Nanobody variants against the addiction module antidote protein HigA

The target is the bacterial addiction module antidote protein HigA: MNKREIPLIHPGEILLEDWLKPLGISQYALAKAIDVPPRRINEIILGKRGISADTALRLGAFFNTDAQSWLNLQSHYDAETARIALAPTLAHIVPFRAAGTAASV

The starting nanobody, numbered sequentially like the target, is: QVQLVESGGGLVQPGGSLRLSCAASGFTIRDNVMTWVRQAPGKGPEWIAVILRRGFGLRTDSTKGRFTISRDNAKNTLYLQMTSLKPEDTALYYCAKLIRLDEIEKYRGPGTQVTVSS

Predicted structure:
Amino acid sequence: MNKREIPLIHPGEILLEDWLKPLGISQYALAKAIDVPPRRINEIILGKRGISADTALRLGAFFNTDAQSWLNLQSHYDAETARIALAPTLAHIVPFRAAGTAASV
Amino acid sequence: QVQLVESGGGLVQPGGSLRLSCAASGFTIRDNVMTWVRQAPGKGPEWIAVILRRGFGLRTDSTKGRFTISRDNAKNTLYLQMTSLKPEDTALYYCAKLIRLDEIEKYRGPGTQVTVSS
């Protein structure tokens, strides 16, 4: 067992702690501003829902941010979560070798 | 004591590139949300990009993806890679530690001037 594993941070925690709180924006105010039900924002913040393309575009329009940046945050979380779960399986996948094996002329 | 020192600005022709640096001391960039802000003459400050504690960058849509924030945790240094520069990018560029919006001026550097002119 590793002595300490750095925990994955859900995009919702990053949205709340690194973005909304410094800007002084409540979850309810955000939901109203981007025209979504408050439950959507709350579920993202609680880690029960990911940032969809729909949400990313709405965040981009409101904050004048590149919507892809929000999607990248989500896809990083998804990839690292999957990497942890798949680690044993991935260890058994043999990489593709197009050329350069010992049989190469 | 928190200190931020920007460098890498200067005069550049339209279409050119620059890489701005922000050397930090008194705190660890890795553990903080960091931002680049610019202020053009006669205008209010405009945020350009933010790098989150996990290294993810968020950038303003207004620069159309031409500016990228990054960091080197070993050097405790923040960067802004600027490409396809335009005259409207002319401004004082400074980095800041983002704790609260009302404290951004407290934890910023003096800035580095970028001038884009033919």

All structures and binding effects here are computed rather than measured.

Is a gain, a loss or no change predicted from Arg53Tyr in the binder's CDR2? A loss. Neither the starting design nor the variant has a reliable placement on the target, so there are no contacts to explain why an aromatic ring fares worse than a positive side chain. The starting design remains the template, the best design so far, on which the next step is built.

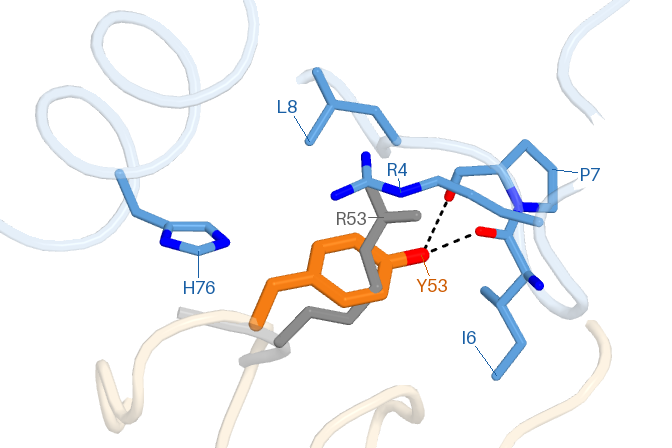
Arg53Tyr, with the old binder overlaid on the new pose, the old side chain gray, the new one orange, and target residues Arg4, Ile6, Pro7, Leu8 and His76 blue. Throughout, dashed lines are the polar contacts of just the one model drawn; some don't hold up in repeat predictions, and the text doesn't count them.

In the computational model, does Leu58Phe in CDR2 tighten or loosen the complex? It tightens the complex. With leucine the binder's placement is uncertain, whereas Phe58 settles against the target's Ile14, Trp19, Thr65, Ser69, Trp70 and Leu73. This patch is largely hydrophobic, and a broad aromatic ring probably fills it better than a smaller, branched side chain. The variant becomes the template.

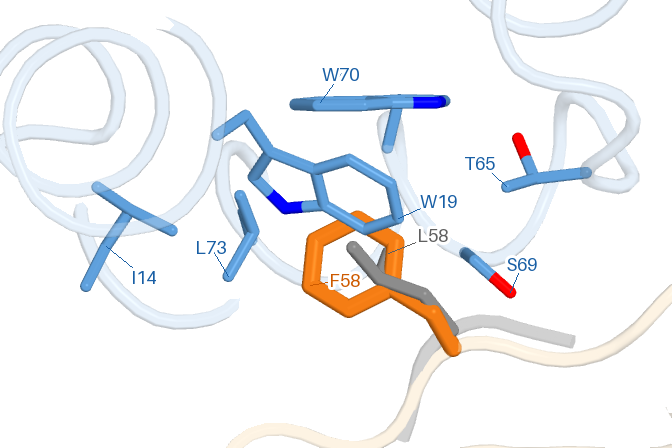
Leu58Phe among target residues Ile14, Trp19, Thr65, Ser69, Trp70 and Leu73.

Is predicted binding lower or higher after Gly55Ile and Phe56Tyr together in CDR2? Much lower. In the template, Gly55 makes no lasting contact, while Phe56 lies against the target's Ile14, Leu73 and His76. The variant cannot be placed with confidence. Isoleucine may restrict a loop that needs glycine's flexibility, or the tyrosine hydroxyl may suit its surroundings poorly, but this step cannot separate the two.

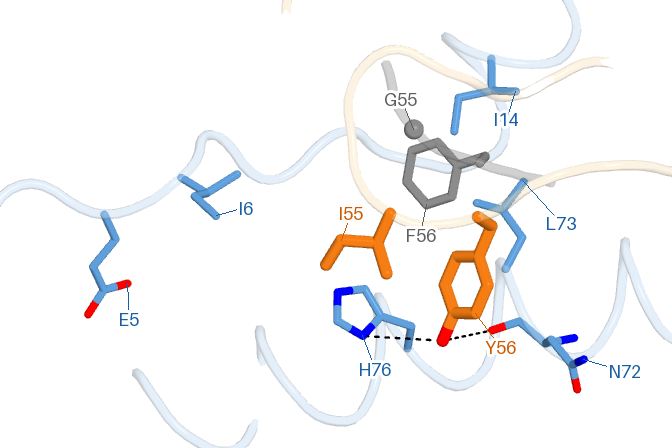
Gly55Ile and Phe56Tyr with target residues Glu5, Ile6, Ile14, Asn72, Leu73 and His76.

Is the variant with Gly55Tyr alone predicted to be worse at binding than the template? Yes, far worse. The binder again loses its defined position, although Gly55 has no steady contact to give up. Its role may therefore be structural: glycine allows backbone angles and tight spaces that are difficult for tyrosine or isoleucine.

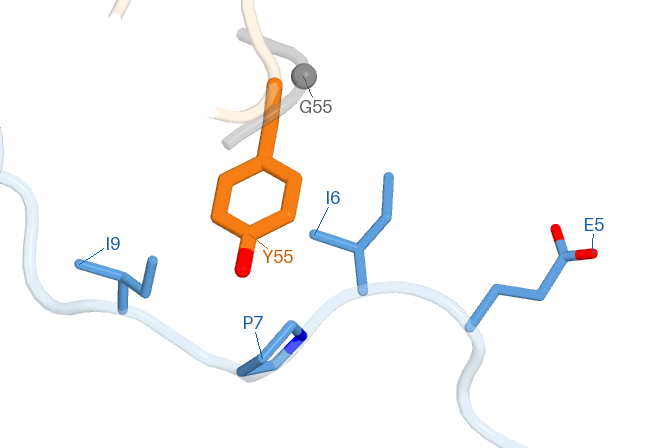
Gly55Tyr with target residues Glu5, Ile6, Pro7 and Ile9.

Does computed binding rise after Gly57Thr in CDR2 and Leu98Gly in CDR3? Yes, it rises sharply. Binder residue 57 only grazes the target's Ser69 before and after, and residue 98 has no steady contact in either form, so their own contacts do not explain the gain. Nearby, the binder's Ile99 now rests on the target's Trp19, which suggests that the loops settle differently. Neither replacement can be credited alone, and both enter the template.

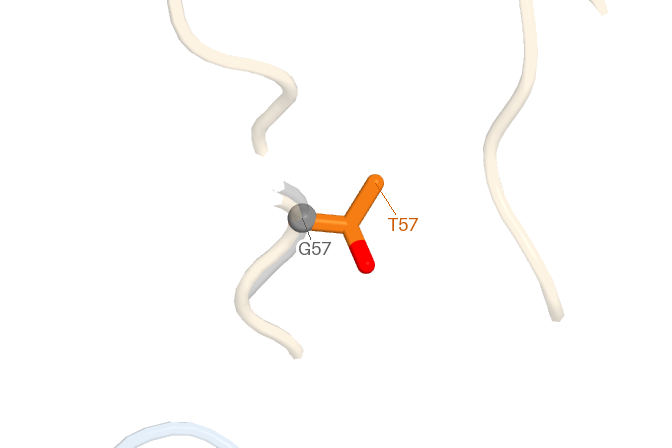
Gly57Thr, with no target residue near enough to be drawn.

Does the model give a gain, a loss or no change for Phe58Asn? A large loss. The phenylalanine ring sits in the patch around the target's Trp19, Trp70 and Leu73, and with asparagine no dependable pose remains. A small polar amide is presumably a poor substitute among these hydrophobic side chains.

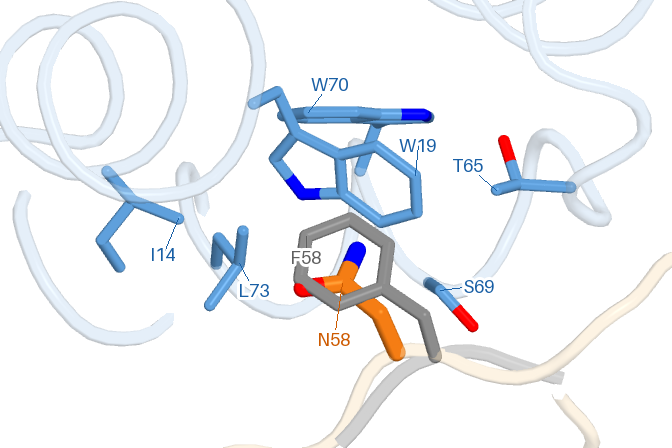
Phe58Asn with target residues Ile14, Trp19, Thr65, Ser69, Trp70 and Leu73.

Does Phe58Met tighten or loosen the modelled complex? It loosens it greatly. Methionine still meets the target's Trp19, Ser69, Trp70 and Leu73, but misses Ile14 and Thr65. New contacts from the binder's Trp47 to target Trp19, and from its Leu52 to target Ile14, do not make up the difference. Hydrophobicity alone seems insufficient without the ring's breadth and rigidity.

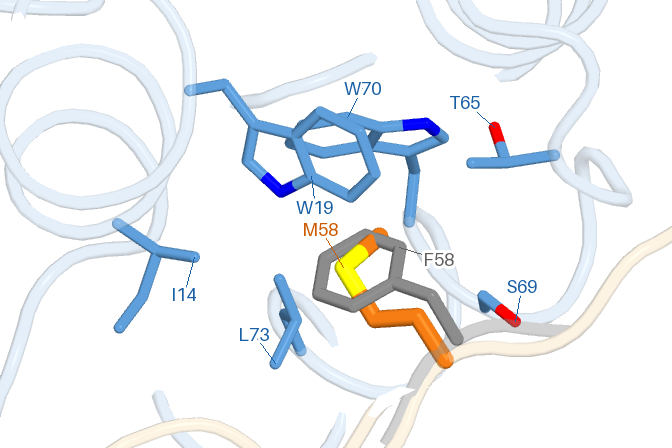
Phe58Met with target residues Ile14, Trp19, Thr65, Ser69, Trp70 and Leu73.

Is binding expected to be lower or higher after Arg100Leu in CDR3? Lower. Arginine only brushes the target's Pro22 and Leu23, whereas leucine packs against Leu23, so the contacts do not account for the loss. A charged side chain may simply suit this apparently peripheral position better.

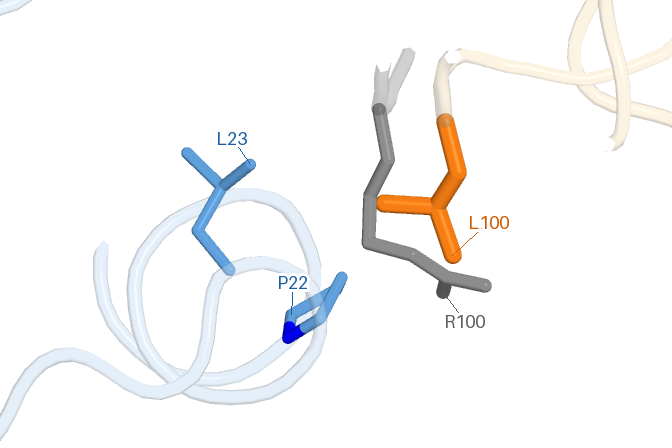
Arg100Leu beside target residues Pro22 and Leu23.

Is the variant with Arg59Phe in CDR2 and Ile99Val in CDR3 a worse binder than the template in the model? Yes, much worse. Phe59 keeps the backbone hydrogen bonds with the target's Asp66 and Ser69 but cannot form arginine's salt bridge with Asp66. The shorter Val99 gives up isoleucine's packing against target Trp19 and only skims Asp18, Pro22 and Leu23. Either loss could matter, and this step isolates neither.

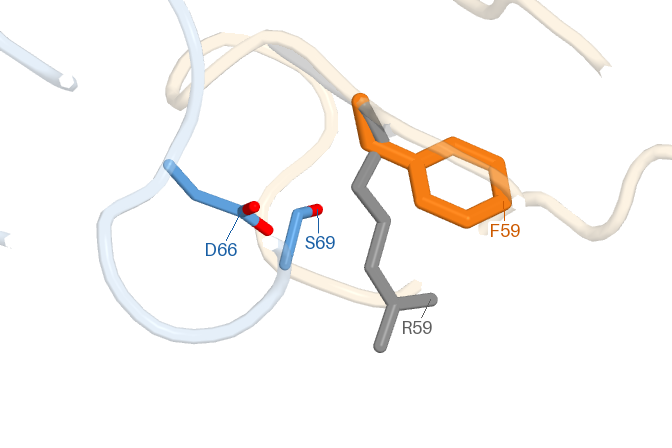
Arg59Phe beside target residues Asp66 and Ser69.

Does predicted binding rise after Phe56Trp? No, it stays about level. In the current template Phe56 touches the target's Ile9, Ile14, Leu73 and His76. Tryptophan retains Leu73 and His76, while the binder's Arg100 gains packing against target Pro22. The position appears to accept a larger aromatic ring without benefiting from it, and the template keeps phenylalanine.

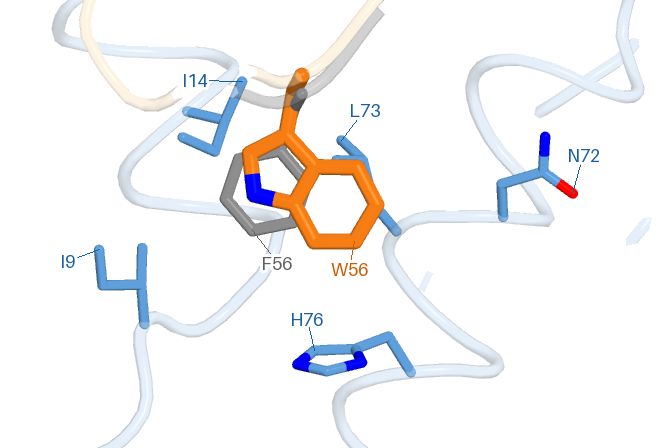
Phe56Trp with target residues Ile9, Ile14, Asn72, Leu73 and His76.

Is the computed result of Leu52Asp in CDR2 a gain, a loss or no change? A large loss. Leucine lies against the target's Asp18, and aspartate in the same place brings two negative charges together, making repulsion the likely cause. The binder's Phe58 also loses touch with target Thr65. Fresh packing by binder residues Arg54, Ile99 and Arg100 does not compensate.

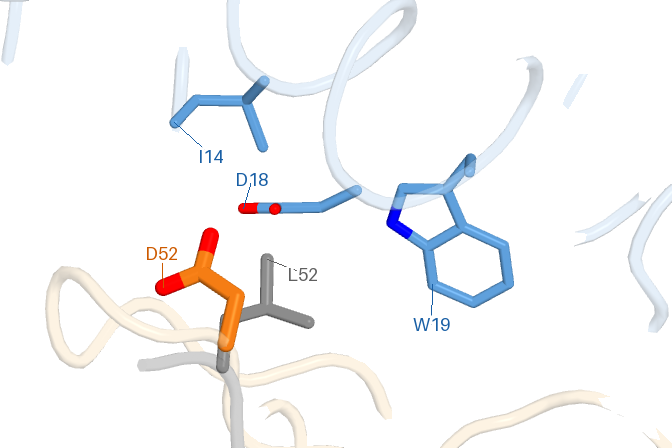
Leu52Asp with target residues Ile14, Asp18 and Trp19.

In the model, do Phe56Pro and Phe58Met together tighten or loosen the complex? They loosen it greatly. Pro56 keeps only the target's Leu73, and Met58 again misses its Ile14 and Thr65. The binder's Thr60 and Asp61 gain hydrogen bonds with target Asn64, apparently too little to offset the removal of both rings. Since Phe58Met alone already gives a large loss, proline's share is unknown.

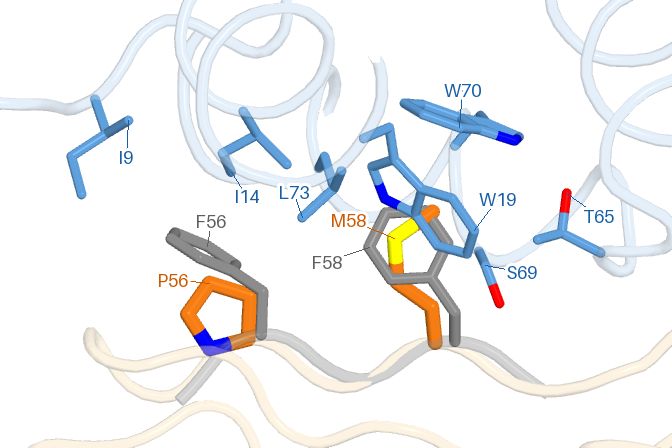
Phe56Pro and Phe58Met with target residues including Ile9, Ile14, Trp19, Trp70 and Leu73.

Is modelled binding lower or higher after Phe58Pro? Far lower. The ring's packing around the target's Trp19 and Trp70 gives way to an uncertain pose. Proline offers much less hydrophobic surface, and it may also distort the backbone beside the binder's Arg59, which hydrogen bonds to the target.

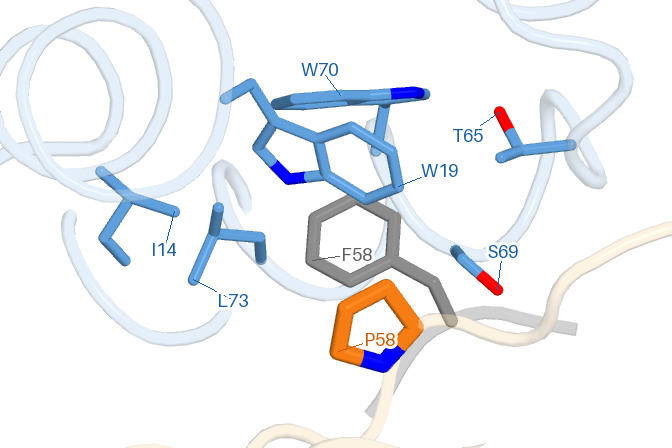
Phe58Pro with target residues Ile14, Trp19, Thr65, Ser69, Trp70 and Leu73.

Is the Phe58Leu variant expected to bind worse than the template? Yes, far worse. Leucine reaches the target's Trp19, Ser69 and Trp70 but no longer Ile14, Thr65 or Leu73. The loss comes despite a new backbone hydrogen bond from binder Asp61 to target Asn64 and packing of binder Arg100 against target Pro22. Even with Thr57 and Gly98 in the binder, leucine seems too small for the patch.

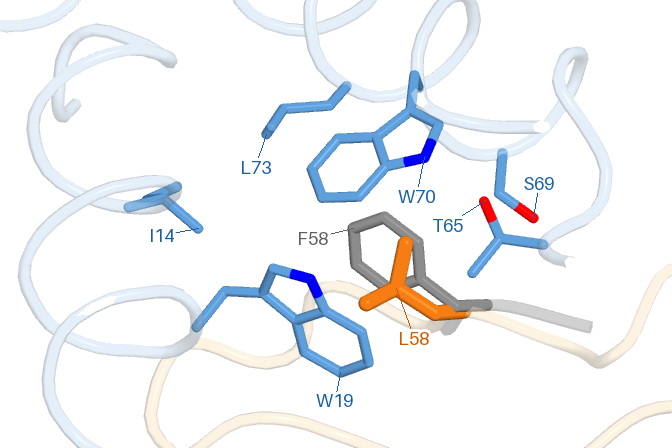
Phe58Leu with target residues Ile14, Trp19, Thr65, Ser69, Trp70 and Leu73.

Does computed binding rise after Phe58Gly? No, it falls steeply. Glycine leaves no side chain to cover the target surface that phenylalanine occupies, and the binder has no trustworthy placement. This fits the view that the ring anchors the complex.

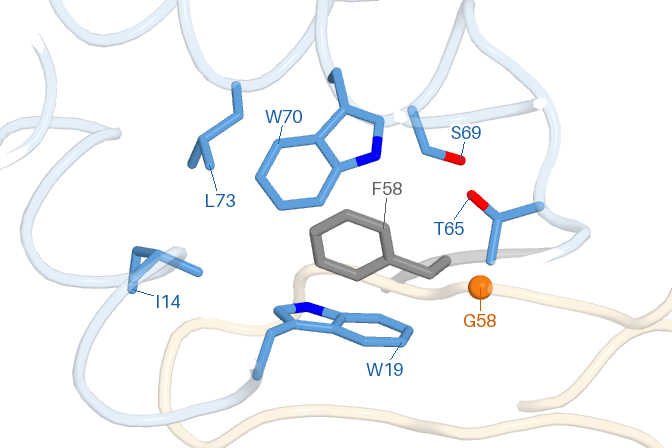
Phe58Gly with target residues Ile14, Trp19, Thr65, Ser69, Trp70 and Leu73.

Is a gain, a loss or no change predicted from Ile99Thr in CDR3? A loss. Isoleucine leans on the target's Trp19, while the smaller, more polar threonine holds no steady contact. Valine also loses Trp19 in the earlier paired step, so this position probably needs isoleucine's nonpolar reach.

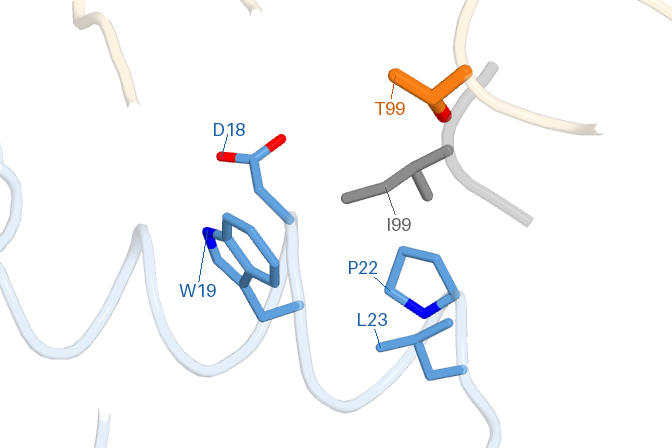
Ile99Thr with target residues Asp18, Trp19, Pro22 and Leu23.

Does Val50Trp in CDR2 tighten or loosen the computed complex? It tightens it. Valine touches only the target's Trp19, whereas tryptophan spans Trp19 and Thr65. Elsewhere, the binder's Ile99 gains target Leu23, its Trp47 loses target Thr65, and its Arg59 trades the salt bridge with target Asp66 for packing against that residue. The larger ring plausibly helps by covering more of the surface next to binder Phe58. Trp50 joins the template.

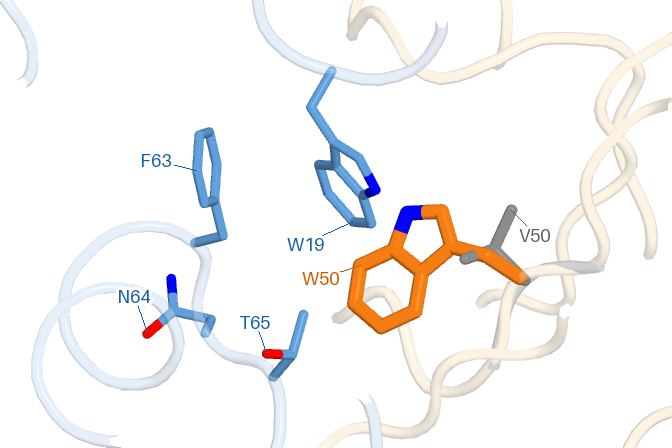
Val50Trp with target residues Trp19, Phe63, Asn64 and Thr65.

Is predicted binding lower or higher after Arg59Asn? Neither; it is essentially the same. Asparagine loses arginine's packing against the target's Asp66 but preserves the backbone hydrogen bonds with Asp66 and Ser69. In this template, where the salt bridge is already absent, the backbone seems to matter more than the side chain. Arg59 is kept.

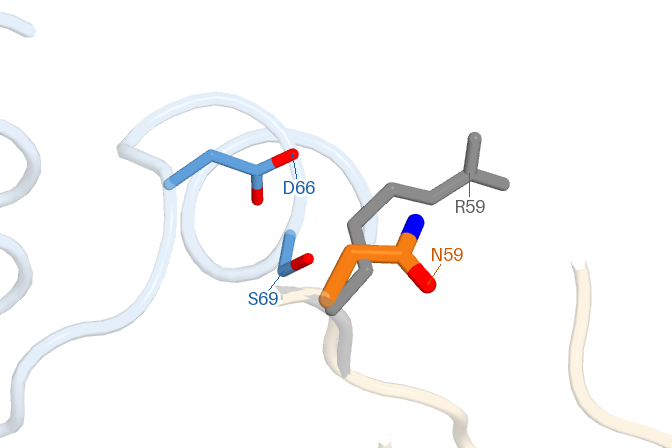
Arg59Asn beside target residues Asp66 and Ser69.

The best design overall carries Val50Trp, Gly57Thr, Leu58Phe and Leu98Gly. It has a confidently modelled interface and is predicted to bind far better than the start.

Its sequence is: QVQLVESGGGLVQPGGSLRLSCAASGFTIRDNVMTWVRQAPGKGPEWIAWILRRGFTFRTDSTKGRFTISRDNAKNTLYLQMTSLKPEDTALYYCAKGIRLDEIEKYRGPGTQVTVSS

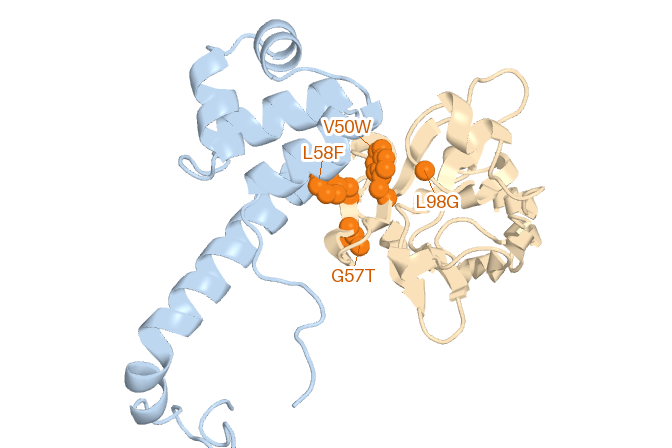
The whole final complex, with the target pale blue, the binder pale orange and the side chains that differ from the start as orange spheres.

Against HigA, the predictions favor aromatic side chains over the hydrophobic surface around the target's Ile14, Trp19, Trp70 and Leu73. The clearest preference is for phenylalanine at binder position 58, where leucine, methionine, asparagine, proline and glycine all fall far short. Alongside it, they favor tryptophan at 50, an aromatic ring at 56, where phenylalanine and tryptophan are comparable, and isoleucine at 99 to reach the target's Trp19 and Leu23.

Around this core, the favored binder lays Leu52 against the target's Ile14 and Asp18, and its Arg54 forms salt bridges with target Glu13 and Asp18, although no step tests that arginine. Binder position 59, whether arginine or asparagine, supplies backbone hydrogen bonds with target Asp66 and Ser69. From the framework, Thr60 hydrogen bonds to the backbone of target Asn64 and Asp61 rests against target Asp66. The predictions also favor binder residues with little direct contact: Gly55, Arg100 over leucine, and Thr57 with Gly98 as a pair. They disfavor a negative charge at 52, bulk at 55, a small polar side chain at 99 and, most consistently, removal of the ring at 58.